Mutating an antibody Fv against a MoaD family protein from Archaeoglobaceae

Target sequence: MIKVKFPSVFTQITKERKVEVENVKTVKELLDKLFERYPQLKERLIKDGEVTPFINIFVNGEDIRHLKGLDTELKDGDEVTFIPAISGG

Starting Fv: VH: EVQLLESGPGLVKPSQTLSLTCTVSGGSLNWSNDIWSWIRQHPGKGLEWIGYIYRSSSTSYNPSLKSRVAMSVDTSKNQFSLTLSSVTAADTAVYYCARLDREDWLIDIWGQGTLVTVSS VL: DIQMTQSPSSLSASVGDRVTIACRASQSDIFGLNWYQQKPGKAPKLLIYAISNLQSGVPSRFSGSGSGTDFTLTISSVRPEDFATYFCQQFTSSYMTFGQGTKVDIK

Modelled complex:
């Protein structure tokens, strides 16, 4: 069971700030399941075949760019958070 | 509860530098997840975003003001500041400091505002 | 730079009227859209965030909608406390811009 927290800009699509997702082992698998559940979310998260630079993805408070990116492993009880990026830095 | 209060001179002469300070009370600037912003409102007109500062050093400025604007943080005084150089009468406005919520990119706390008049 | 244009600039309404305020972005690549209410002599107050979400404590007669470049704030039945100026605000990861405001006056 993976806990997912969305930024408010996604709630027009998801209708929820928080959801739970089962049976995913990586961030990529989580995204695939989220895109099946919320097809319009893919258009907000994927730009030119890659995750948009306008959203950062965190696992238990750690930016996945400092982990294994989309291959970052997930375990039961992990929390994945989508947070708008801040340019500059 | 967090409160913001603007301070600085109410009158500035043309060509001088406008300097304003926002004092944060009921919270700390040391928390790195908050974004601190300045917004201004010209008399009888709309709001204009000036810029923000994040983690005491990362800045983003309105492109129309970027050449004249600087922002900084003084964590020891729990303050953040704005300077706007080479002012003209067009810079007369009410200046607000504000806290921007990083997660949702909305302004959840506004200062009371301070009127700055640019006049000789 | 993304410009936000509100219409109308002002309007008059009677208590109980439906009020609709439009906000148009000059480009469709905005990340989010918020609405603020401002009463004379006071700082703006957040009403609606991310197009259609009501801020806590905001009455349900307020609603937001839209997509792409076209966004709307609606007051379903105007009350005396709703006579104010309303601003839309877009953001990207690096900057934000506001509409010029719509003043709602009592008729």
């Amino acid at each position: 069971m993976i806990k997912v927290k969305f930024p408010s800009v996604f709630t027009q699509i998801t209708k929820e700030r928080k959801v739970e997702v089962e049976n995913v082992k990586t961030v990529k698998e989580l995204l695939d399941k989220l895109f099946e559940r919320y097809p319009q979310l893919k258009e907000r998260l994927i730009k030119d075949g890659e995750v948009t630079p306008f959203i950062n993805i965190f696992v238990n408070g750690e930016d996945i760019r400092h982990l294994k990116g989309l291959d970052t492993e997930l375990k039961d009880g992990d929390e994945v958070t989508f947070i708008p990026a801040i340019s500059g830095g | 509860e967090v409160q913001l209060l603007e301070s600085g001179p109410g009158l500035v002469k043309p060509s001088q530098t406008l300097s304003l300070t926002c004092t944060v009370s009921g919270g700390s600037l040391n928390w790195s997840n908050d974004i601190w912003s300045w917004i201004r409102q010209h008399p009888g007109k709309g709001l204009e975003w000036i810029g923000y500062i994040y983690r005491s050093s990362s800045t983003s400025y309105n492109p129309s003001l970027k050449s004249r604007v600087a922002m900084s943080v003084d964590t020891s005084k729990n303050q953040f500041s704005l300077t706007l150089s080479s002012v003209t009468a067009a810079d007369t406005a009410v200046y607000y400091c504000a806290r921007l919520d990083r997660e949702d990119w909305l302004i959840d706390i506004w200062g009371q505002g301070t009127l700055v008049t640019v006049s000789s | 730079d993304i410009q936000m244009t509100q219409s109308p600039s002002s309007l008059s309404a009677s208590v109980g009227d439906r009020v609709t305020i439009a906000c148009r972005a000059s480009q469709s690549d905005i990340f989010g859209l918020n609405w603020y209410q401002q009463k004379p002599g006071k700082a703006p107050k957040l009403l609606i965030y991310a197009i259609s979400n009501l801020q806590s404590g905001v009455p349900s007669r307020f609603s937001g909608s839209g997509s792409g470049t076209d966004f709307t704030l609606t007051i379903s039945s105007v009350r005396p406390e709703d006579f104010a100026t309303y601003f839309c605000q877009q953001f990207t990861s690096s900057y934000m811009t506001f509409g010029q405001g719509t003043k709602v006056d009592i008729k």

The site combined the target's S8–Q12 helix, a neighbouring patch including F54, I55, I83 and P84, and the tail from A85 to G89. Binder residues carry H: or L: for heavy or light chain, target residues have no prefix, and numbering is sequential along each chain. All structures and binding outcomes here were computed, and none was measured. Each round mutated the parent, the best design up to that point.

Round 1. H:Y54R and H:S58G changed CDR-H2, where the tyrosine lay against I86 and the serine had no lasting contact. Predicted binding suffered. The variant could not be placed reliably; trading an aromatic ring for a charge beside hydrophobic I86 may have contributed.

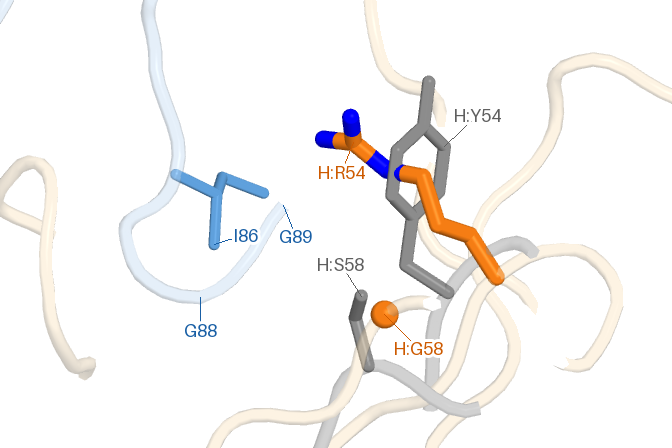
H:Y54R and H:S58G near I86, G88 and G89, with old side chains gray, new ones orange and target residues blue. Each close-up shows one of several predicted models, with close polar atoms joined by dashes; a bond that most other predictions lack is treated as absent in the text.

Round 2. H:E103M replaced a CDR-H3 salt bridge to K5, and L:S93H a CDR-L3 serine that touched F54 and A85 and shared a backbone hydrogen bond with S87. Relative to the parent, the pair made a better predicted binder and was kept. The histidine retained only F54, while the methionine spread across K5, F6, P7 and T81. That broader nonpolar contact plausibly outweighed an exposed salt bridge.

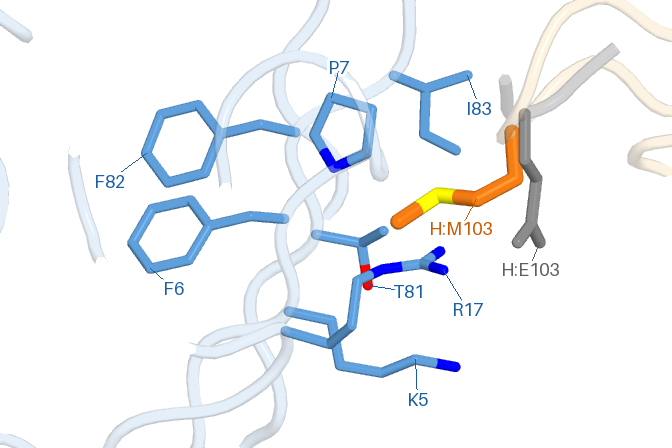
H:E103M beside K5, F6, P7 and T81.

Round 3. H:M103Q made that methionine polar, and H:D104T removed an aspartate that hydrogen-bonded to S8 and paired with R17. Together they appeared highly detrimental to predicted binding. No dependable pose emerged. Threonine cannot form the salt bridge and glutamine is less suited to nonpolar packing, so either could have been responsible.

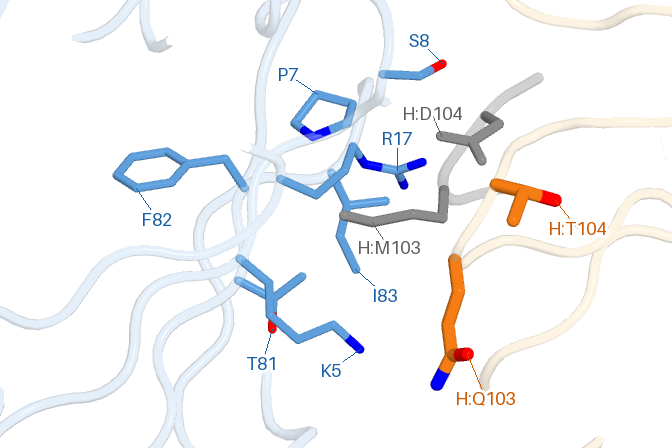
H:M103Q and H:D104T, overlaid on the parent's pose, near K5, P7, S8 and R17.

Round 4. H:S60Y enlarged a serine grazing S87 and G88, while L:F31Y added a hydroxyl to a CDR-L1 ring nestled among V9, F10, I55 and P84. In the parent, they seemed unfavorable to modelled binding. H:Y60 found no stable partner and L:Y31 only brushed V9 and F54, although H:M103 reached I83. Leaving the hydrophobic patch uncovered probably cost something.

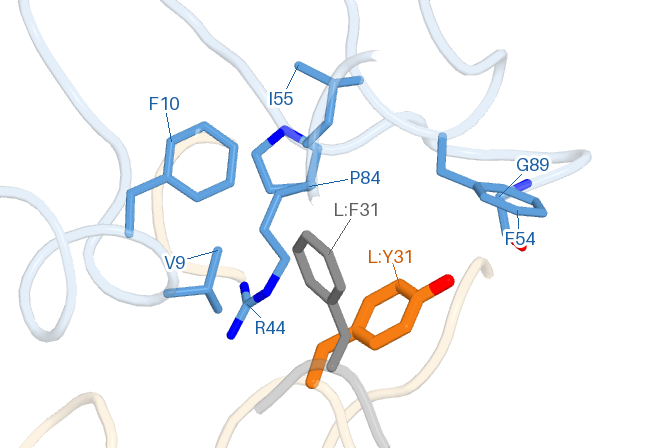
L:F31Y among V9, F10, F54, I55 and P84.

Round 5. H:R102G removed a CDR-H3 arginine that rested on I83 and I86 and hydrogen-bonded to the P84 backbone. L:N53S shortened a CDR-L2 residue skimming S8. They hurt predicted binding badly, and the pose became uncertain. The arginine, having more contacts to lose, was the likelier cause.

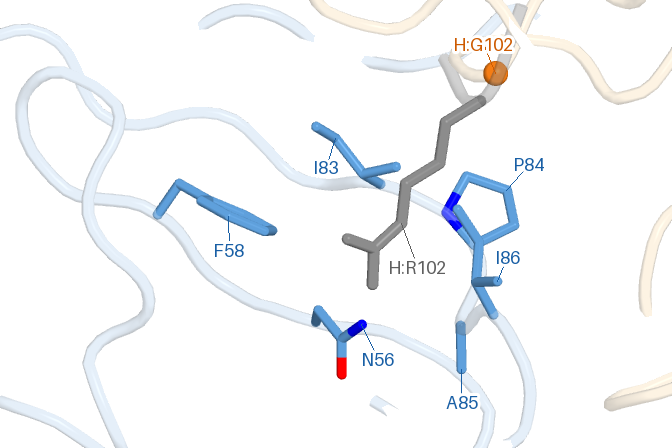
H:R102G beside I83, P84 and I86.

Round 6. H:R102P replaced the same arginine, and L:S94N a serine hydrogen-bonded to S87. With these in place, modelled engagement was far worse than the parent's, with no trustworthy pose. Proline lacks arginine's reach and constrains the loop, though the asparagine may also have disrupted the hold on the tail.

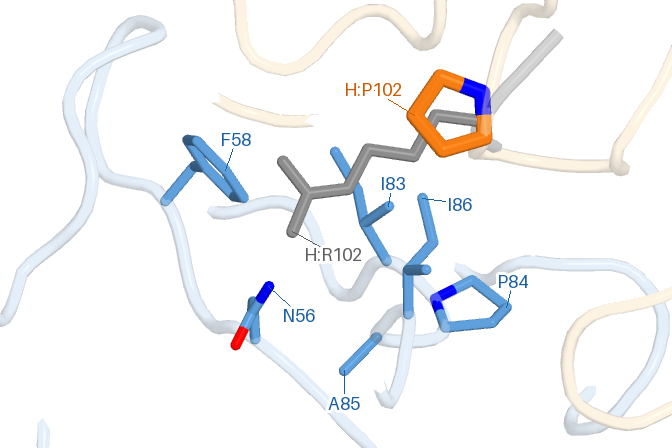
H:R102P near I83, P84 and I86.

Round 7. H:S60Y again replaced the serine near S87 and G88, now with L:H93R, whose histidine leaned on F54. Predicted binding declined. The pose was too uncertain to show why, but both rounds containing H:S60Y had now lost ground.

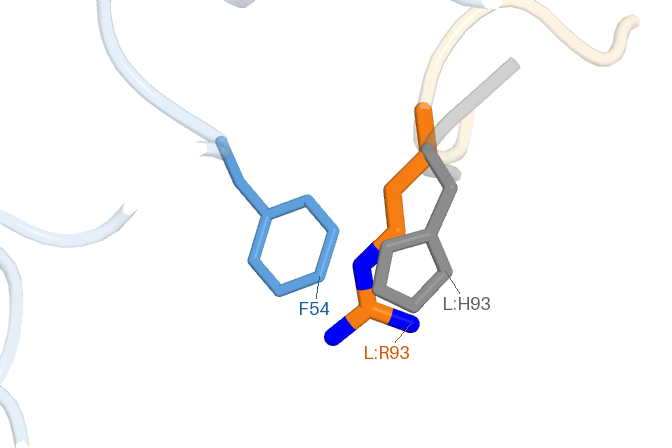
L:H93R next to F54.

Round 8. H:S32R and L:I30F changed residues without lasting contacts, and L:F31Y again altered the ring against V9, F10, I55 and P84. The trio made a better predicted binder and became the parent. L:Y31 settled on F54, H:S58 engaged G88 and L:H93 reached A85, but neither H:R32 nor L:F30 held the target. These contacts did not clearly explain the gain, and comparison with round 4 suggested that the effect of L:F31Y depended on its companions.

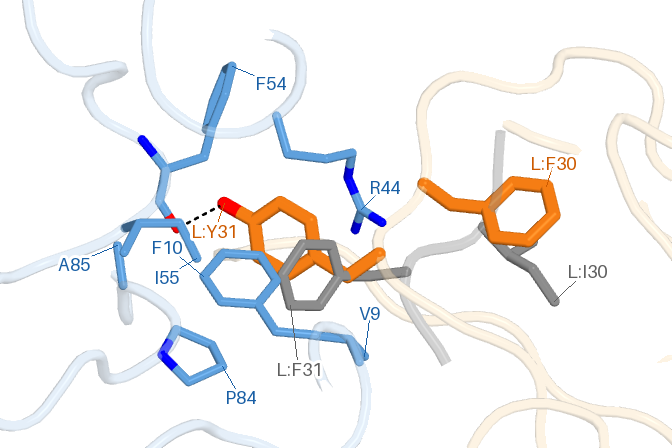
L:F31Y and L:I30F near V9, F10, F54 and P84.

Round 9. H:Y54R replaced the ring on I86, and H:R102K the arginine spanning I83, P84 and I86. They appeared severely detrimental to computed binding and left no reliable pose. Lysine preserved the charge but not the flat guanidinium group; still, H:Y54R had also featured in an earlier loss.

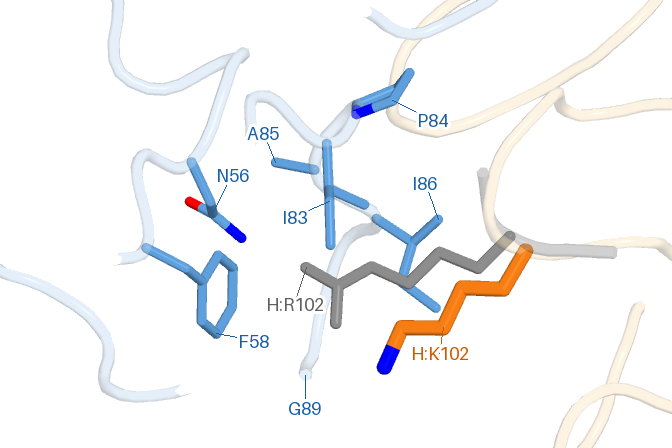
H:R102K beside I83, P84 and I86.

Round 10. H:Y52W enlarged a tyrosine that touched I86 and hydrogen-bonded to the S87 backbone, while H:D104L replaced the partner of S8 and R17. The combination seemed strongly unfavorable to predicted binding, and could not be positioned with confidence. As in round 3, losing the carboxylate was a plausible cause, though tryptophan may also have crowded the tail.

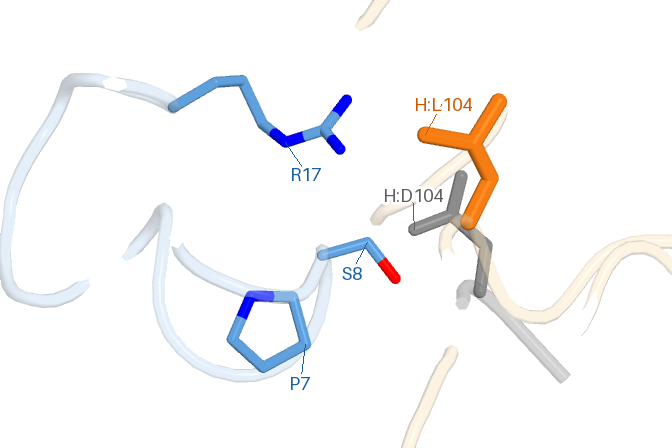
H:D104L near P7, S8 and R17.

Round 11. H:R102E reversed the charge over I83, P84 and I86. L:H93R replaced a histidine touching F54 and A85, with a backbone bond to S87. These greatly hurt modelled binding. The glutamate kept only I83, L:R93 lay against F54 and S87 without that bond, and contacts with G88 and V9 disappeared elsewhere. The grip on the tail had apparently loosened.

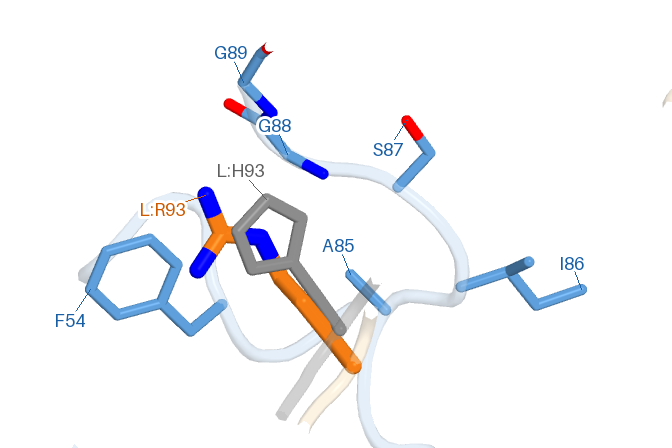
L:H93R with F54, A85 and S87.

Round 12. H:W105L shrank a CDR-H3 residue lying on I86, and L:N53L replaced an asparagine by then without steady contact. The target was predicted to be engaged better than by the parent, and both were kept. H:L105 touched P84 as well as I86, L:L53 reached T11, and L:Y31 hydrogen-bonded to the A85 backbone, though H:S58, L:F91 and L:H93 lost contacts. The compact leucine may have let the tail sit more snugly.

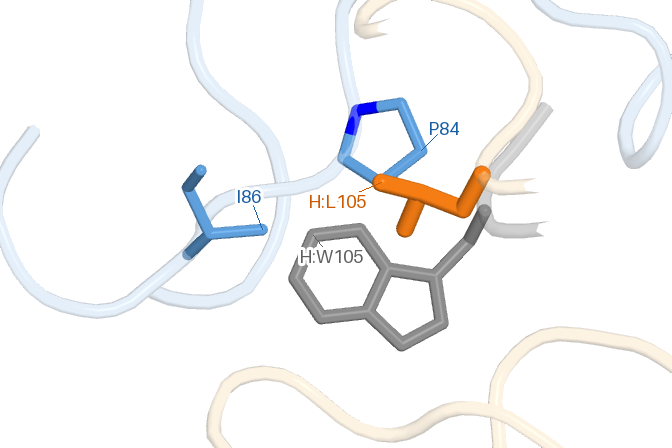
H:W105L against P84 and I86.

Round 13. H:S58T changed a serine on G88, and H:R102Y the arginine over I83, P84 and I86. L:Y31W replaced a tyrosine touching P84 and bonded to the F54 and A85 backbones. Predicted binding was essentially unaffected, so the parent stayed. H:Y102 kept I83, L:W31 kept P84, and H:T58 only grazed the tail. New hydrogen bonds from H:T59 and H:K66 to G89 may have offset the losses. Arginine at H:102 was thus replaceable in this setting.

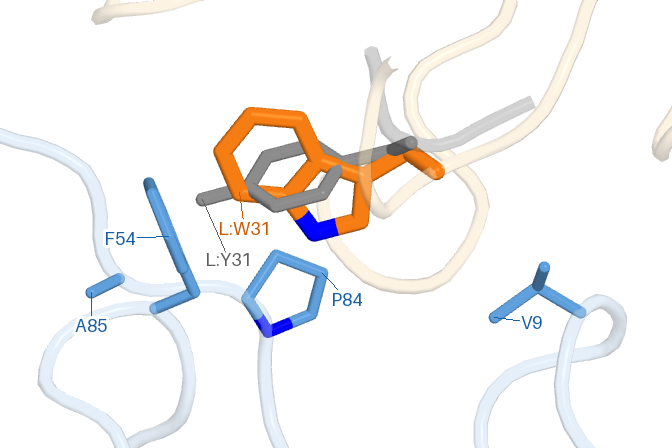
L:Y31W near F54, P84 and A85.

Round 14. L:D29S removed a CDR-L1 charge with no lasting contact, and L:L53I reshaped the leucine on T11. They made a better predicted binder and were carried forward. L:S29 remained unengaged and L:I53 only skimmed S8 and T11, but L:F30 now met F10 and R44, with a backbone hydrogen bond to the latter. A repositioned CDR-L1 probably outweighed the tail contacts lost by H:Y52 and L:H93.

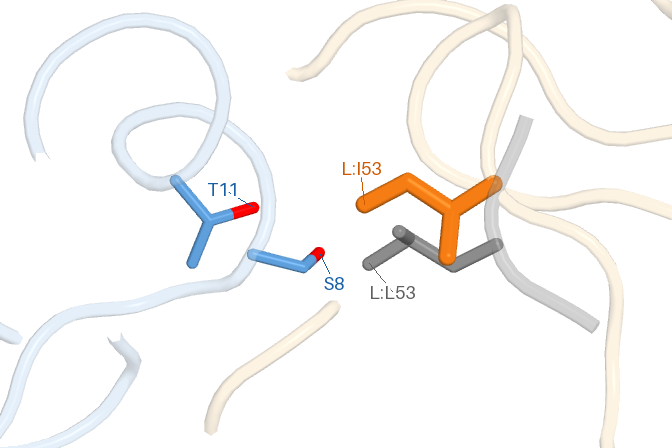
L:L53I beside S8 and T11.

Round 15. H:L105F enlarged the leucine on P84, and L:S94R replaced a serine hydrogen-bonded to the side chain and backbone of S87. They appeared very detrimental to predicted binding. The phenylalanine touched P84 and I86, but L:R94 merely rested against S87, and H:Y54 and H:R102 lost their hold on the terminal glycines. Added bulk may have displaced the tail.

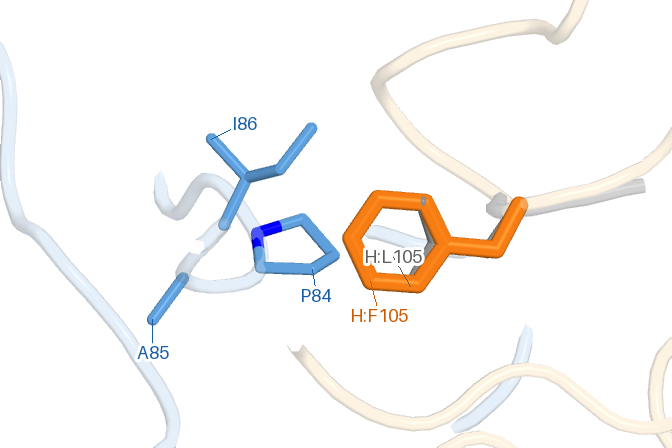
H:L105F near P84, A85 and I86.

The best design came from round 14, with a confidently modelled interface and far better predicted binding than the start. It carried H:S32R, H:E103M, H:W105L, L:D29S, L:I30F, L:F31Y, L:N53I and L:S93H.

Final Fv: VH: EVQLLESGPGLVKPSQTLSLTCTVSGGSLNWRNDIWSWIRQHPGKGLEWIGYIYRSSSTSYNPSLKSRVAMSVDTSKNQFSLTLSSVTAADTAVYYCARLDRMDLLIDIWGQGTLVTVSS VL: DIQMTQSPSSLSASVGDRVTIACRASQSSFYGLNWYQQKPGKAPKLLIYAISILQSGVPSRFSGSGSGTDFTLTISSVRPEDFATYFCQQFTHSYMTFGQGTKVDIK

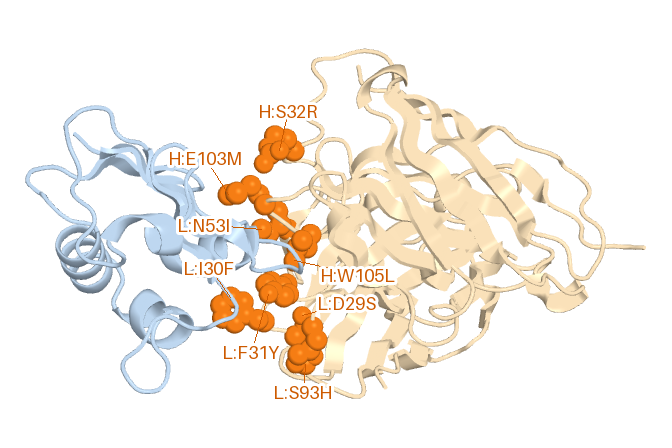
The final complex, with the target pale blue, the binder pale orange and side chains that differ from the start as orange spheres.

The predictions favored nonpolar packing supported by hydrogen bonds, although mutations always came in groups, leaving individual roles inferred. In CDR-H3, they favored methionine at H:103 across K5–P7, T81 and I83, aspartate at H:104 for S8 and R17, and leucine at H:105 against P84. H:102 seemed to need a large side chain with a flat group over I83: arginine, or tyrosine in one combination.

The patch around F10, F54, I55 and P84 suited aromatics at L:30 and L:31. The tail was held by H:I35, H:Y54 and L:F91 around I86, and by small hydrogen-bonding serines at H:58 and L:94.

The predictions argued against replacing H:D104 and against glycine, proline, lysine or glutamate at H:102. Arginine at H:54, L:93 or L:94 and tyrosine at H:60 also appeared only in designs predicted to bind worse than their parents.